The nanobody in this account covers a patch on a short-chain dehydrogenase from Mycobacteriales, where exposed strand edges lie beside helices that carry both acidic and basic side chains. Greasy residues sit between the charges, so a binder here has to satisfy both.

Target sequence: MDLGLRDARAVVVGGGRGMGLATARCLADDGARVAVVARTAADLDRATDDLARRGSPDALGLVADACDEQRIEQVFAELGERWGGELNILINTAGPDVQGSFAELTDEQ

Starting nanobody sequence: QVQLQESGGGLVQPGGSLRLSCAASGSTSSIYIMGWYRQPPGKQREWVATIRKNGSINYADSVKGRFAISRDNAKNTVYLQMNDLKPEDTAVYYCNAWTHYEVSWGQGTQVTVSS

This is the structural model for those sequences.
Amino acid sequence: MDLGLRDARAVVVGGGRGMGLATARCLADDGARVAVVARTAADLDRATDDLARRGSPDALGLVADACDEQRIEQVFAELGERWGGELNILINTAGPDVQGSFAELTDEQ
Amino acid sequence: QVQLQESGGGLVQPGGSLRLSCAASGSTSSIYIMGWYRQPPGKQREWVATIRKNGSINYADSVKGRFAISRDNAKNTVYLQMNDLKPEDTAVYYCNAWTHYEVSWGQGTQVTVSS
């Protein structure tokens, strides 16, 4: 039985290392599509290779500063187009004063 | 910067085949994903197929078994072999490329499947 994450479309801000990467790995182990956002491309290159090996059917990484609202909107737009809908899960590990952390799950349509 | 140019579109009868090409130029060593999308008339652009730098390939359910994506590294070119074409495959087909800094799109090539 699927644990409910196989079709999930998740973005992990701060997902290139630390707690964010650990969270992204868990999502990948469950079969979610996972995009990680981080400030350095090298972290993203290693992270996306790792997530794909763990079983994510679509592991992506884009460089962005979580405080750059326009860049973050662009990232979400690109992912929405690629995945054909709204994100199921948004996790922010970039810091307490940047964006509140929450997970939002919606029914797949 | 990465520039992409699609070619190979055209008019074909149902059941026919076409092969699309997407030539990449510029900073091609930074590309880690290339893919194909399509925009049917009056609809939003939708994902079709992906090929990763490590060779991994994924397809949308609607095209599995009929379409095949491949890459010629010497030419920096990605192909989409489309077989058993149906009227619902009619769309403008776009190539894109992902680096960690940006997503680049081609201009698109029209595929029309009609009697």
């Amino acid at each position: 039985m699927d644990l409910g994450l196989r079709d999930a479309r998740a973005v992990v801000v701060g997902g290139g290392r630390g707690m964010g990467l650990a969270t992204a790995r868990c999502l990948a182990d469950d079969g979610a599509r996972v995009a990680v956002v981080a400030r350095t491309a090298a972290d993203l290159d290693r992270a996306t290779d790792d997530l794909a090996r763990r079983g994510s059917p679509d592991a992506l990484g884009l460089v962005a500063d979580a405080c750059d609202e326009q860049r973050i909107e662009q990232v979400f737009a690109e992912l929405g187009e690629r995945w054909g809908g709204e994100l199921n899960i948004l996790i922010n590990t970039a810091g307490p004063d940047v964006q509140g952390s929450f997970a939002e799950l919606t029914d797949e349509q | 910067q990465v520039q992409l140019q699609e070619s190979g579109g055209g008019l074909v009868q149902p059941g026919g085949s076409l092969r699309l090409s997407c030539a990449a130029s510029g900073s091609t060593s930074s590309i880690y994903i290339m893919g194909w999308y399509r925009q049917p008339p009056g609809k939003q652009r939708e994902w079709v197929a992906t090929i990763r730098k490590n060779g991994s390939i994924n397809y949308a359910d609607s095209v599995k078994g009929r379409f095949a994506i491949s890459r010629d590294n010497a030419k920096n070119t990605v192909y989409l072999q489309m077989n058993d074409l149906k009227p619902e495959d009619t769309a403008v087909y776009y190539c894109n490329a992902w680096t960690h800094y940006e997503v680049s799109w081609g201009q698109g090539t029209q595929v029309t499947v009609s009697s």

Residues are counted sequentially along each chain, not by an antibody numbering scheme. On the target, the strand residues D58 to V63 run through the middle of the patch, flanked by A41, L44 and D45 on one side and by L79, E81 and R82 on another. In the starting nanobody, W98 in CDR3 lies over L60, L62, L79 and R82, while H100 and Y101 reach A41 and the strand. From the framework, R45 forms a salt bridge with E81. All structures and outcomes described here are computed, not measured, and whether any of these designs really binds is unknown.

The first mutant carries S56R in CDR2, where the binder's serine has no steady contact with the target. Predicted affinity decreases. R56 only grazes the target's A52 and R53, and H100 no longer packs against G61, although Y32 now touches L60. A likely reason is that a positive side chain gains little beside the target's own R53. The working design is still the starting one.

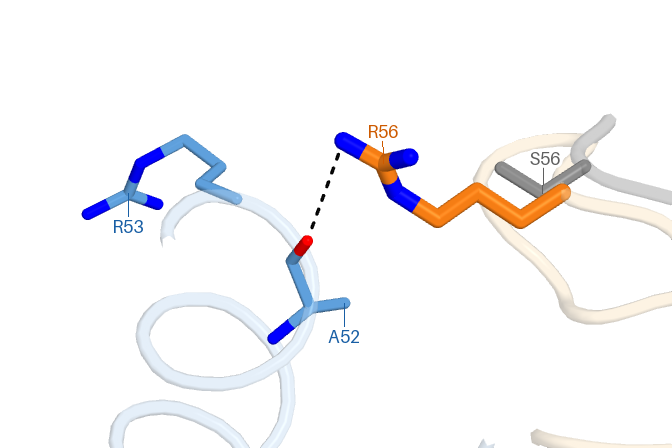
Close-up of the S56R mutation, with the old side chain in gray, the new one in orange and target residues A52 and R53 in blue. Dashes in these pictures mark polar contacts in a single prediction; the text follows the consensus of the predictions, so the two can differ.

Next comes K53R, also in CDR2, at a lysine that makes no steady contact. The mutation is predicted to be tolerated, with no real change in affinity, and the working design stays as it is. R53 does form a salt bridge with the target's D45. The new contact is a sensible charge pairing, but perhaps too exposed to count for much alone.

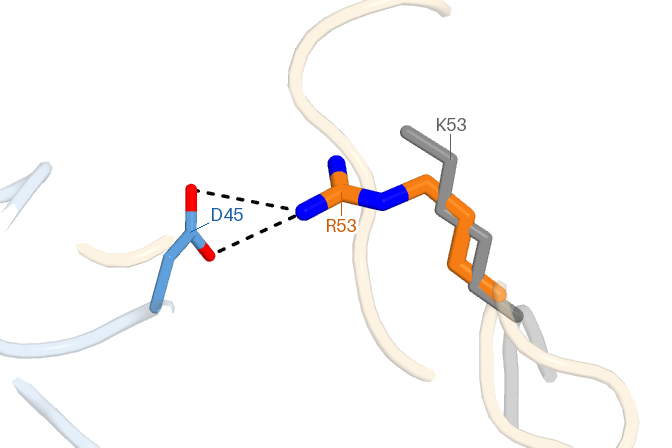
Close-up of the K53R mutation with target residue D45.

N58H changes a CDR2 asparagine that lightly touches the target's P57. The predicted effect is negative, so N58 is kept. H58 leaves P57 for an equally light touch on A52. Such small contacts do not really explain the loss.

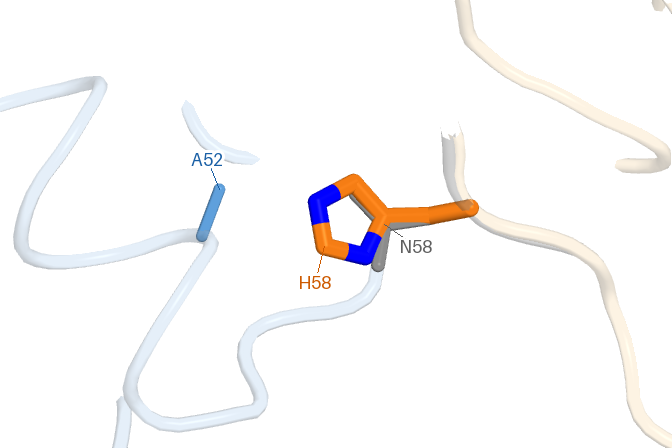
Close-up of the N58H mutation with target residue A52, the old binder laid onto the new pose.

Y101E moves to CDR3. Y101 packs its ring against A41 and V63, and its backbone hydrogen-bonds to R71. The mutation is predicted to destabilize the complex severely, and the working design keeps Y101. The model no longer settles on a reliable placement for the binder, so there are no new contacts to read. Putting a charged side chain against A41 and V63 probably costs the greasy packing.

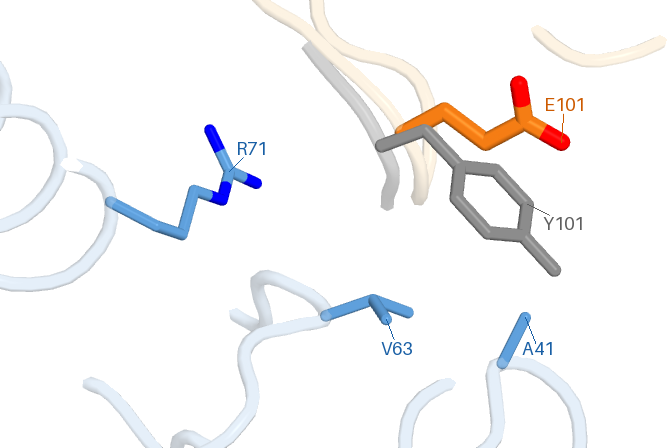
Close-up of the Y101E mutation with target residues A41, V63 and R71, the variant laid onto the earlier design's pose.

The next mutant combines Y32T in CDR1 with Y101F in CDR3. The side chain of Y32 hydrogen-bonds to the backbone of G61, and Y101 makes the contacts just described. Together the two mutations are predicted to be highly damaging, and neither is carried forward. Again no dependable binding arrangement emerges. Y32T removes an aromatic ring and Y101F only a hydroxyl, so the smaller threonine is a plausible culprit, but this mutant cannot separate the two.

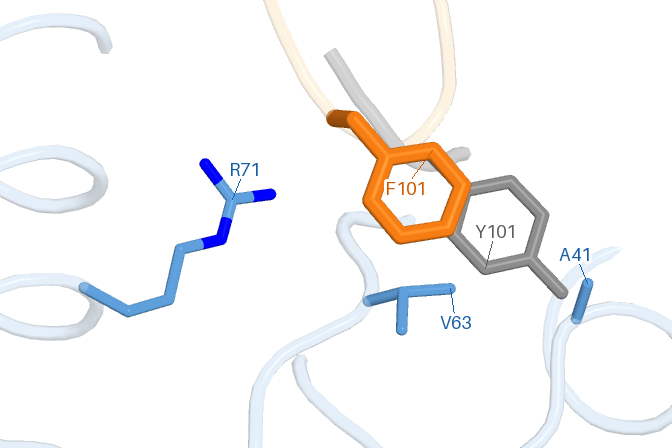
Close-up of the Y101F mutation with target residues A41, V63 and R71.

N58Y and Y101L are then tried together, at the asparagine that brushes P57 and the tyrosine that packs on A41 and V63. Predicted affinity drops sharply, and the working design is unchanged. The binder's position is once more uncertain. Leucine is greasy but lacks the aromatic ring, which may matter; the larger side chain at position 58 may equally be at fault.

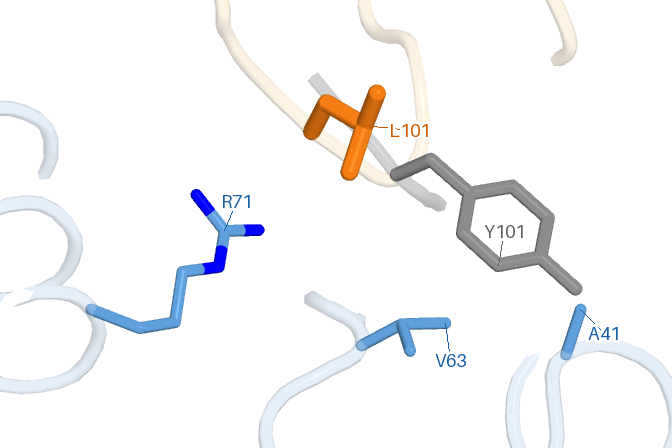
Close-up of the Y101L mutation with target residues A41, V63 and R71.

I33Q replaces a CDR1 isoleucine that lightly touches A59, L60 and R82. The predicted effect is strongly negative, and I33 stays. The model finds no trustworthy pose for this mutant. The probable reason is polarity: glutamine's amide is a poor substitute for a greasy side chain near L60.

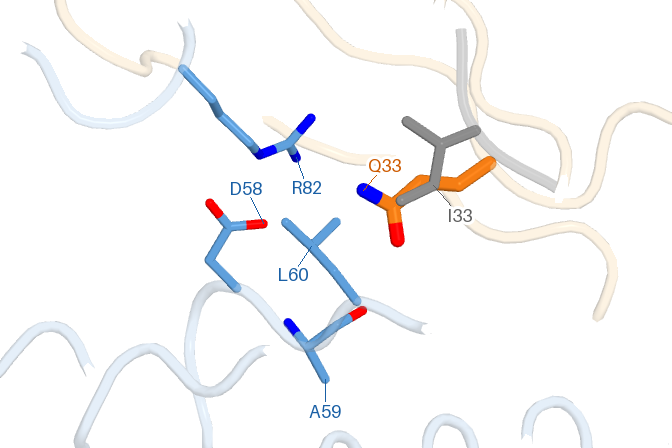
Close-up of the I33Q mutation with target residues D58, A59, L60 and R82.

I33L and K53R come as a pair. I33 has the light contacts above, and K53 has none that are steady. This mutant is predicted to stabilize the complex, and both mutations enter the working design. L33 still lightly touches L60 and R82, while R53 again pairs with D45. Leucine keeps position 33 greasy and similar in size. K53R alone made no real difference earlier, so I33L may contribute, but it is never tested by itself and the gain belongs to the pair.

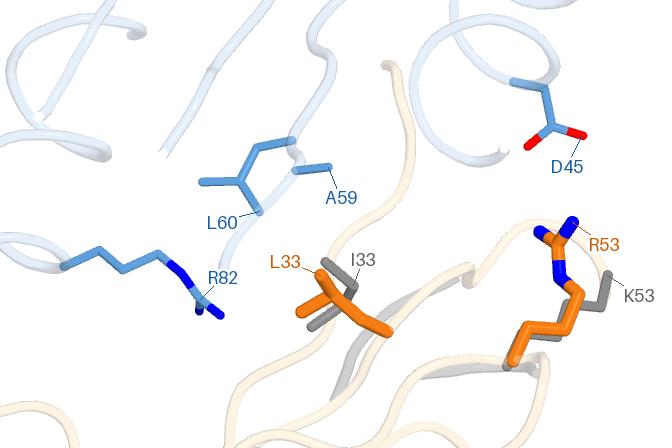
Close-up of the I33L and K53R mutations with target residues D45, A59, L60 and R82.

In R52K, the CDR2 arginine being replaced uses its side chain to hydrogen-bond to the backbone of A59. Predicted affinity decreases, and R52 is retained. K52 forms a salt bridge with D58 but sits near the like-charged R82. It loses the bond to A59, and the neighboring R53 loses its salt bridge with D45. The new charge pair apparently does not make up for those losses.

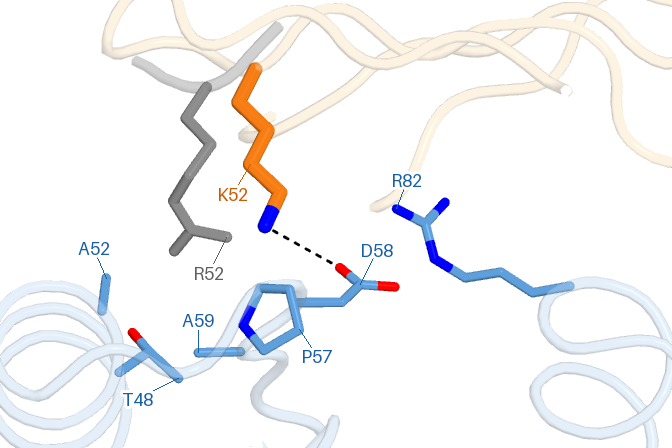
Close-up of the R52K mutation with target residues T48, A52, P57, D58, A59 and R82.

T50D alters a CDR2 threonine whose side chain hydrogen-bonds to R82. The mutation is predicted to be advantageous and joins I33L and K53R in the working design. D50 forms a salt bridge with R82, and R52 gains one with D58 while keeping its bond to A59. Adding a negative charge opposite R82 is the likeliest source of the gain.

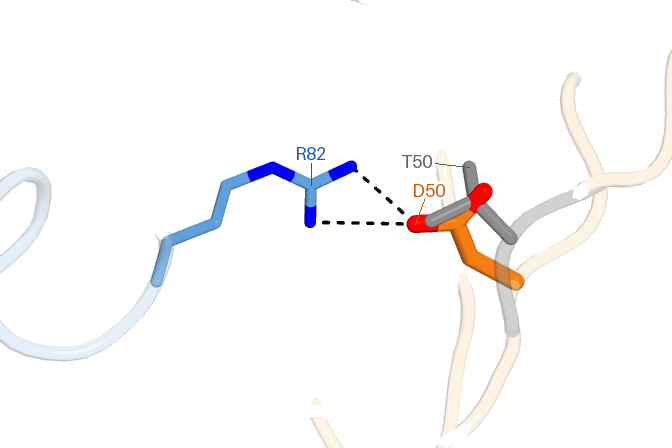
Close-up of the T50D mutation with target residue R82.

R52Y returns to the arginine that now bridges to D58 and bonds to the backbone of A59, despite lying near R82. The mutation is predicted to destabilize the complex, so R52 remains. Y52 can still hydrogen-bond to both D58 and the A59 backbone, but it has no positive charge to offer D58, which probably accounts for the loss.

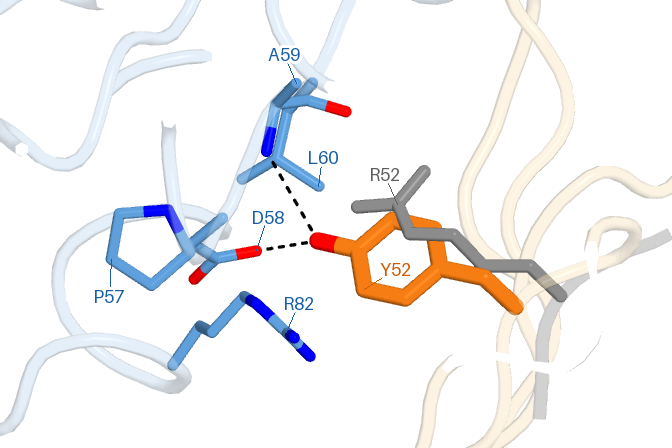
Close-up of the R52Y mutation with target residues P57, D58, A59, L60 and R82.

H100Y changes a CDR3 histidine that packs on A41, L44, D45 and G61. Its side chain hydrogen-bonds to D45 and to the backbone of G61, and its backbone pairs with that of V63. Predicted affinity increases, and Y100 becomes part of the working design. The packing, the D45 bond and the backbone pairing with V63 all persist. A bond to T48 replaces the one to G61, while W98 gives up its packing on R82. Tyrosine's larger aromatic ring, still able to hydrogen-bond, may suit this mixed greasy and polar spot better.

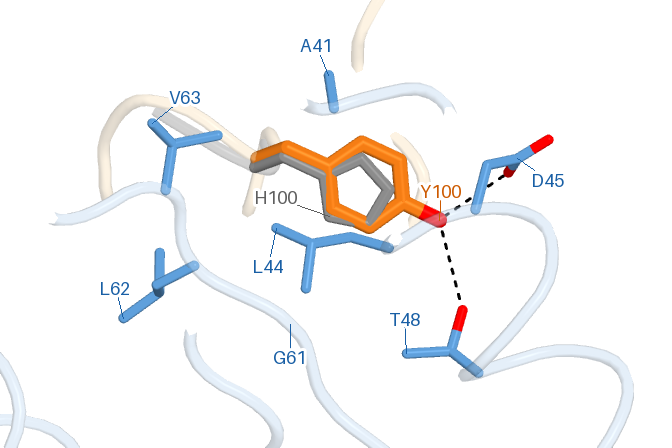
Close-up of the H100Y mutation with target residues A41, L44, D45, T48, G61, L62 and V63.

S56R is tried again in this new background, where the binder's S56 still has no steady contact. This time the predicted effect is neutral, and the serine is kept. R56 now hydrogen-bonds to the backbone of the target's own S56. That bond may offset the cost of placing a long, flexible charged side chain here, without adding a net benefit.

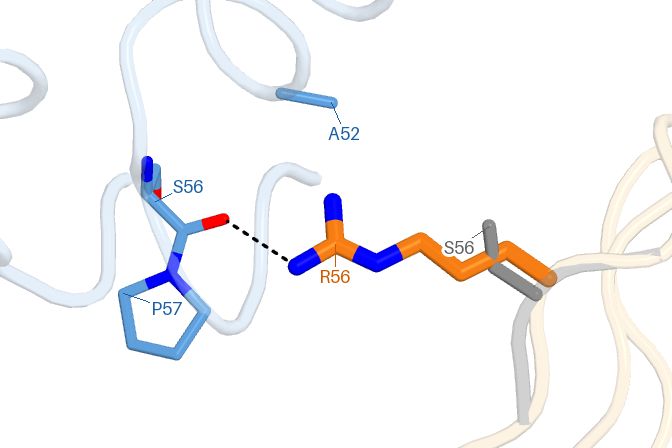
Close-up of the S56R mutation with target residues A52, S56 and P57.

L33Y replaces the CDR1 leucine that lightly touches L60 and R82. It is predicted to be severely damaging, and L33 stays. Y33 actually gains packing and a hydrogen bond on R82, while W47 loses its packing there. The contacts alone do not explain so large a drop; the bulkier, more polar side chain may simply fit poorly.

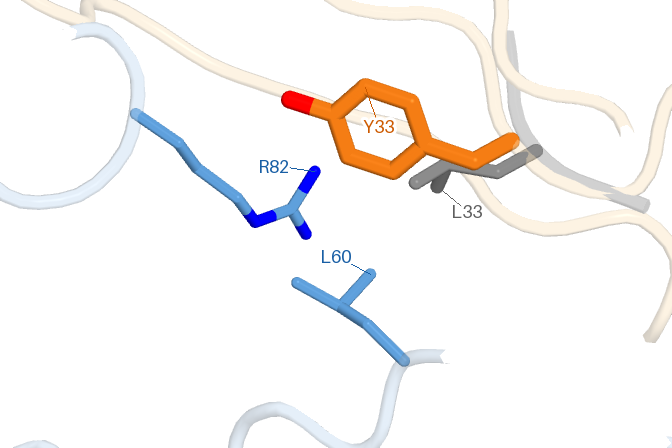
Close-up of the L33Y mutation with target residues L60 and R82.

N58D and Y101E are combined next, at the asparagine beside P57 and the tyrosine packed on A41 and V63. The pair is predicted to be tolerated, with affinity essentially unchanged, and the working design keeps N58 and Y101. E101 loses the packing but retains its backbone bond to R71, and D58 on the binder still brushes P57. W98 regains R82 as W47 lets it go. Y101E alone was very costly in the starting design; whether the new background or N58D softens it here is unclear.

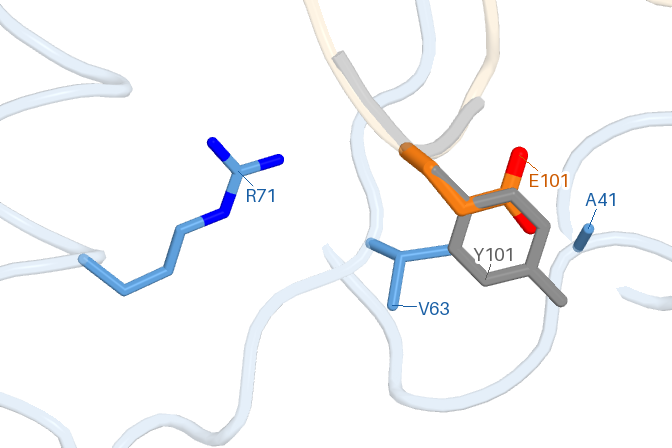
Close-up of the Y101E mutation with target residues A41, V63 and R71.

N58Q lengthens the asparagine that lightly touches P57. Predicted affinity stays about level, so the mutation is not adopted. Q58 reaches a little further, brushing D58 and R82 as well as P57, but contacts this light probably add little.

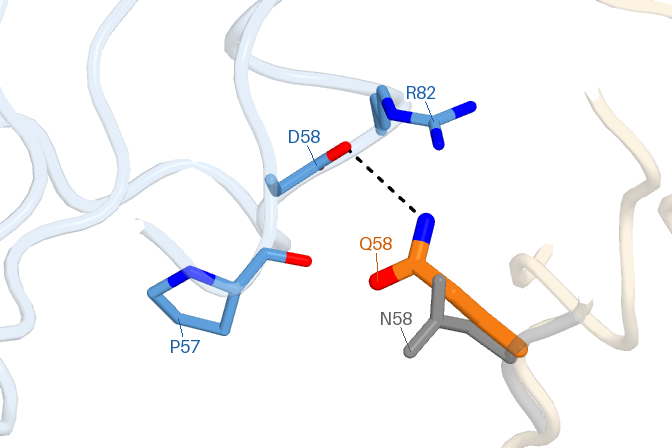
Close-up of the N58Q mutation with target residues P57, D58 and R82.

The best design overall therefore carries I33L, K53R, T50D and H100Y, and its predicted affinity is far higher than that of the starting nanobody.

Final nanobody sequence: QVQLQESGGGLVQPGGSLRLSCAASGSTSSIYLMGWYRQPPGKQREWVADIRRNGSINYADSVKGRFAISRDNAKNTVYLQMNDLKPEDTAVYYCNAWTYYEVSWGQGTQVTVSS

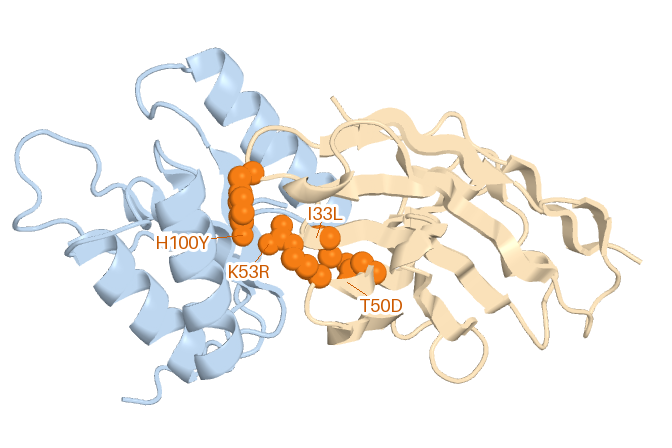
The whole final complex, with the target in pale blue, the binder in pale orange and the side chains that differ from the start shown as orange spheres.

The predictions favor a binder that matches this target's charges around a greasy, aromatic center. Position 50 does best with an acid facing R82. Position 52 favors arginine, which serves both D58 and the A59 backbone; lysine and tyrosine each fall short. Arginine at 53 can pair with D45, though its value shows only alongside I33L. Position 33 wants a medium-sized greasy side chain, not glutamine or tyrosine. Position 100 favors tyrosine, packed near A41 and L44 and bonded to D45 and T48. Tyrosine at 101 is the safest choice, but the evidence is mixed, since glutamate is tolerated there in one combination. W98 on L60 and L62, and R45 on E81, also hold the modelled interface together, though neither is ever varied. At the edge, position 58 accepts asparagine or glutamine but not histidine, and arginine at 56 brings no predicted gain.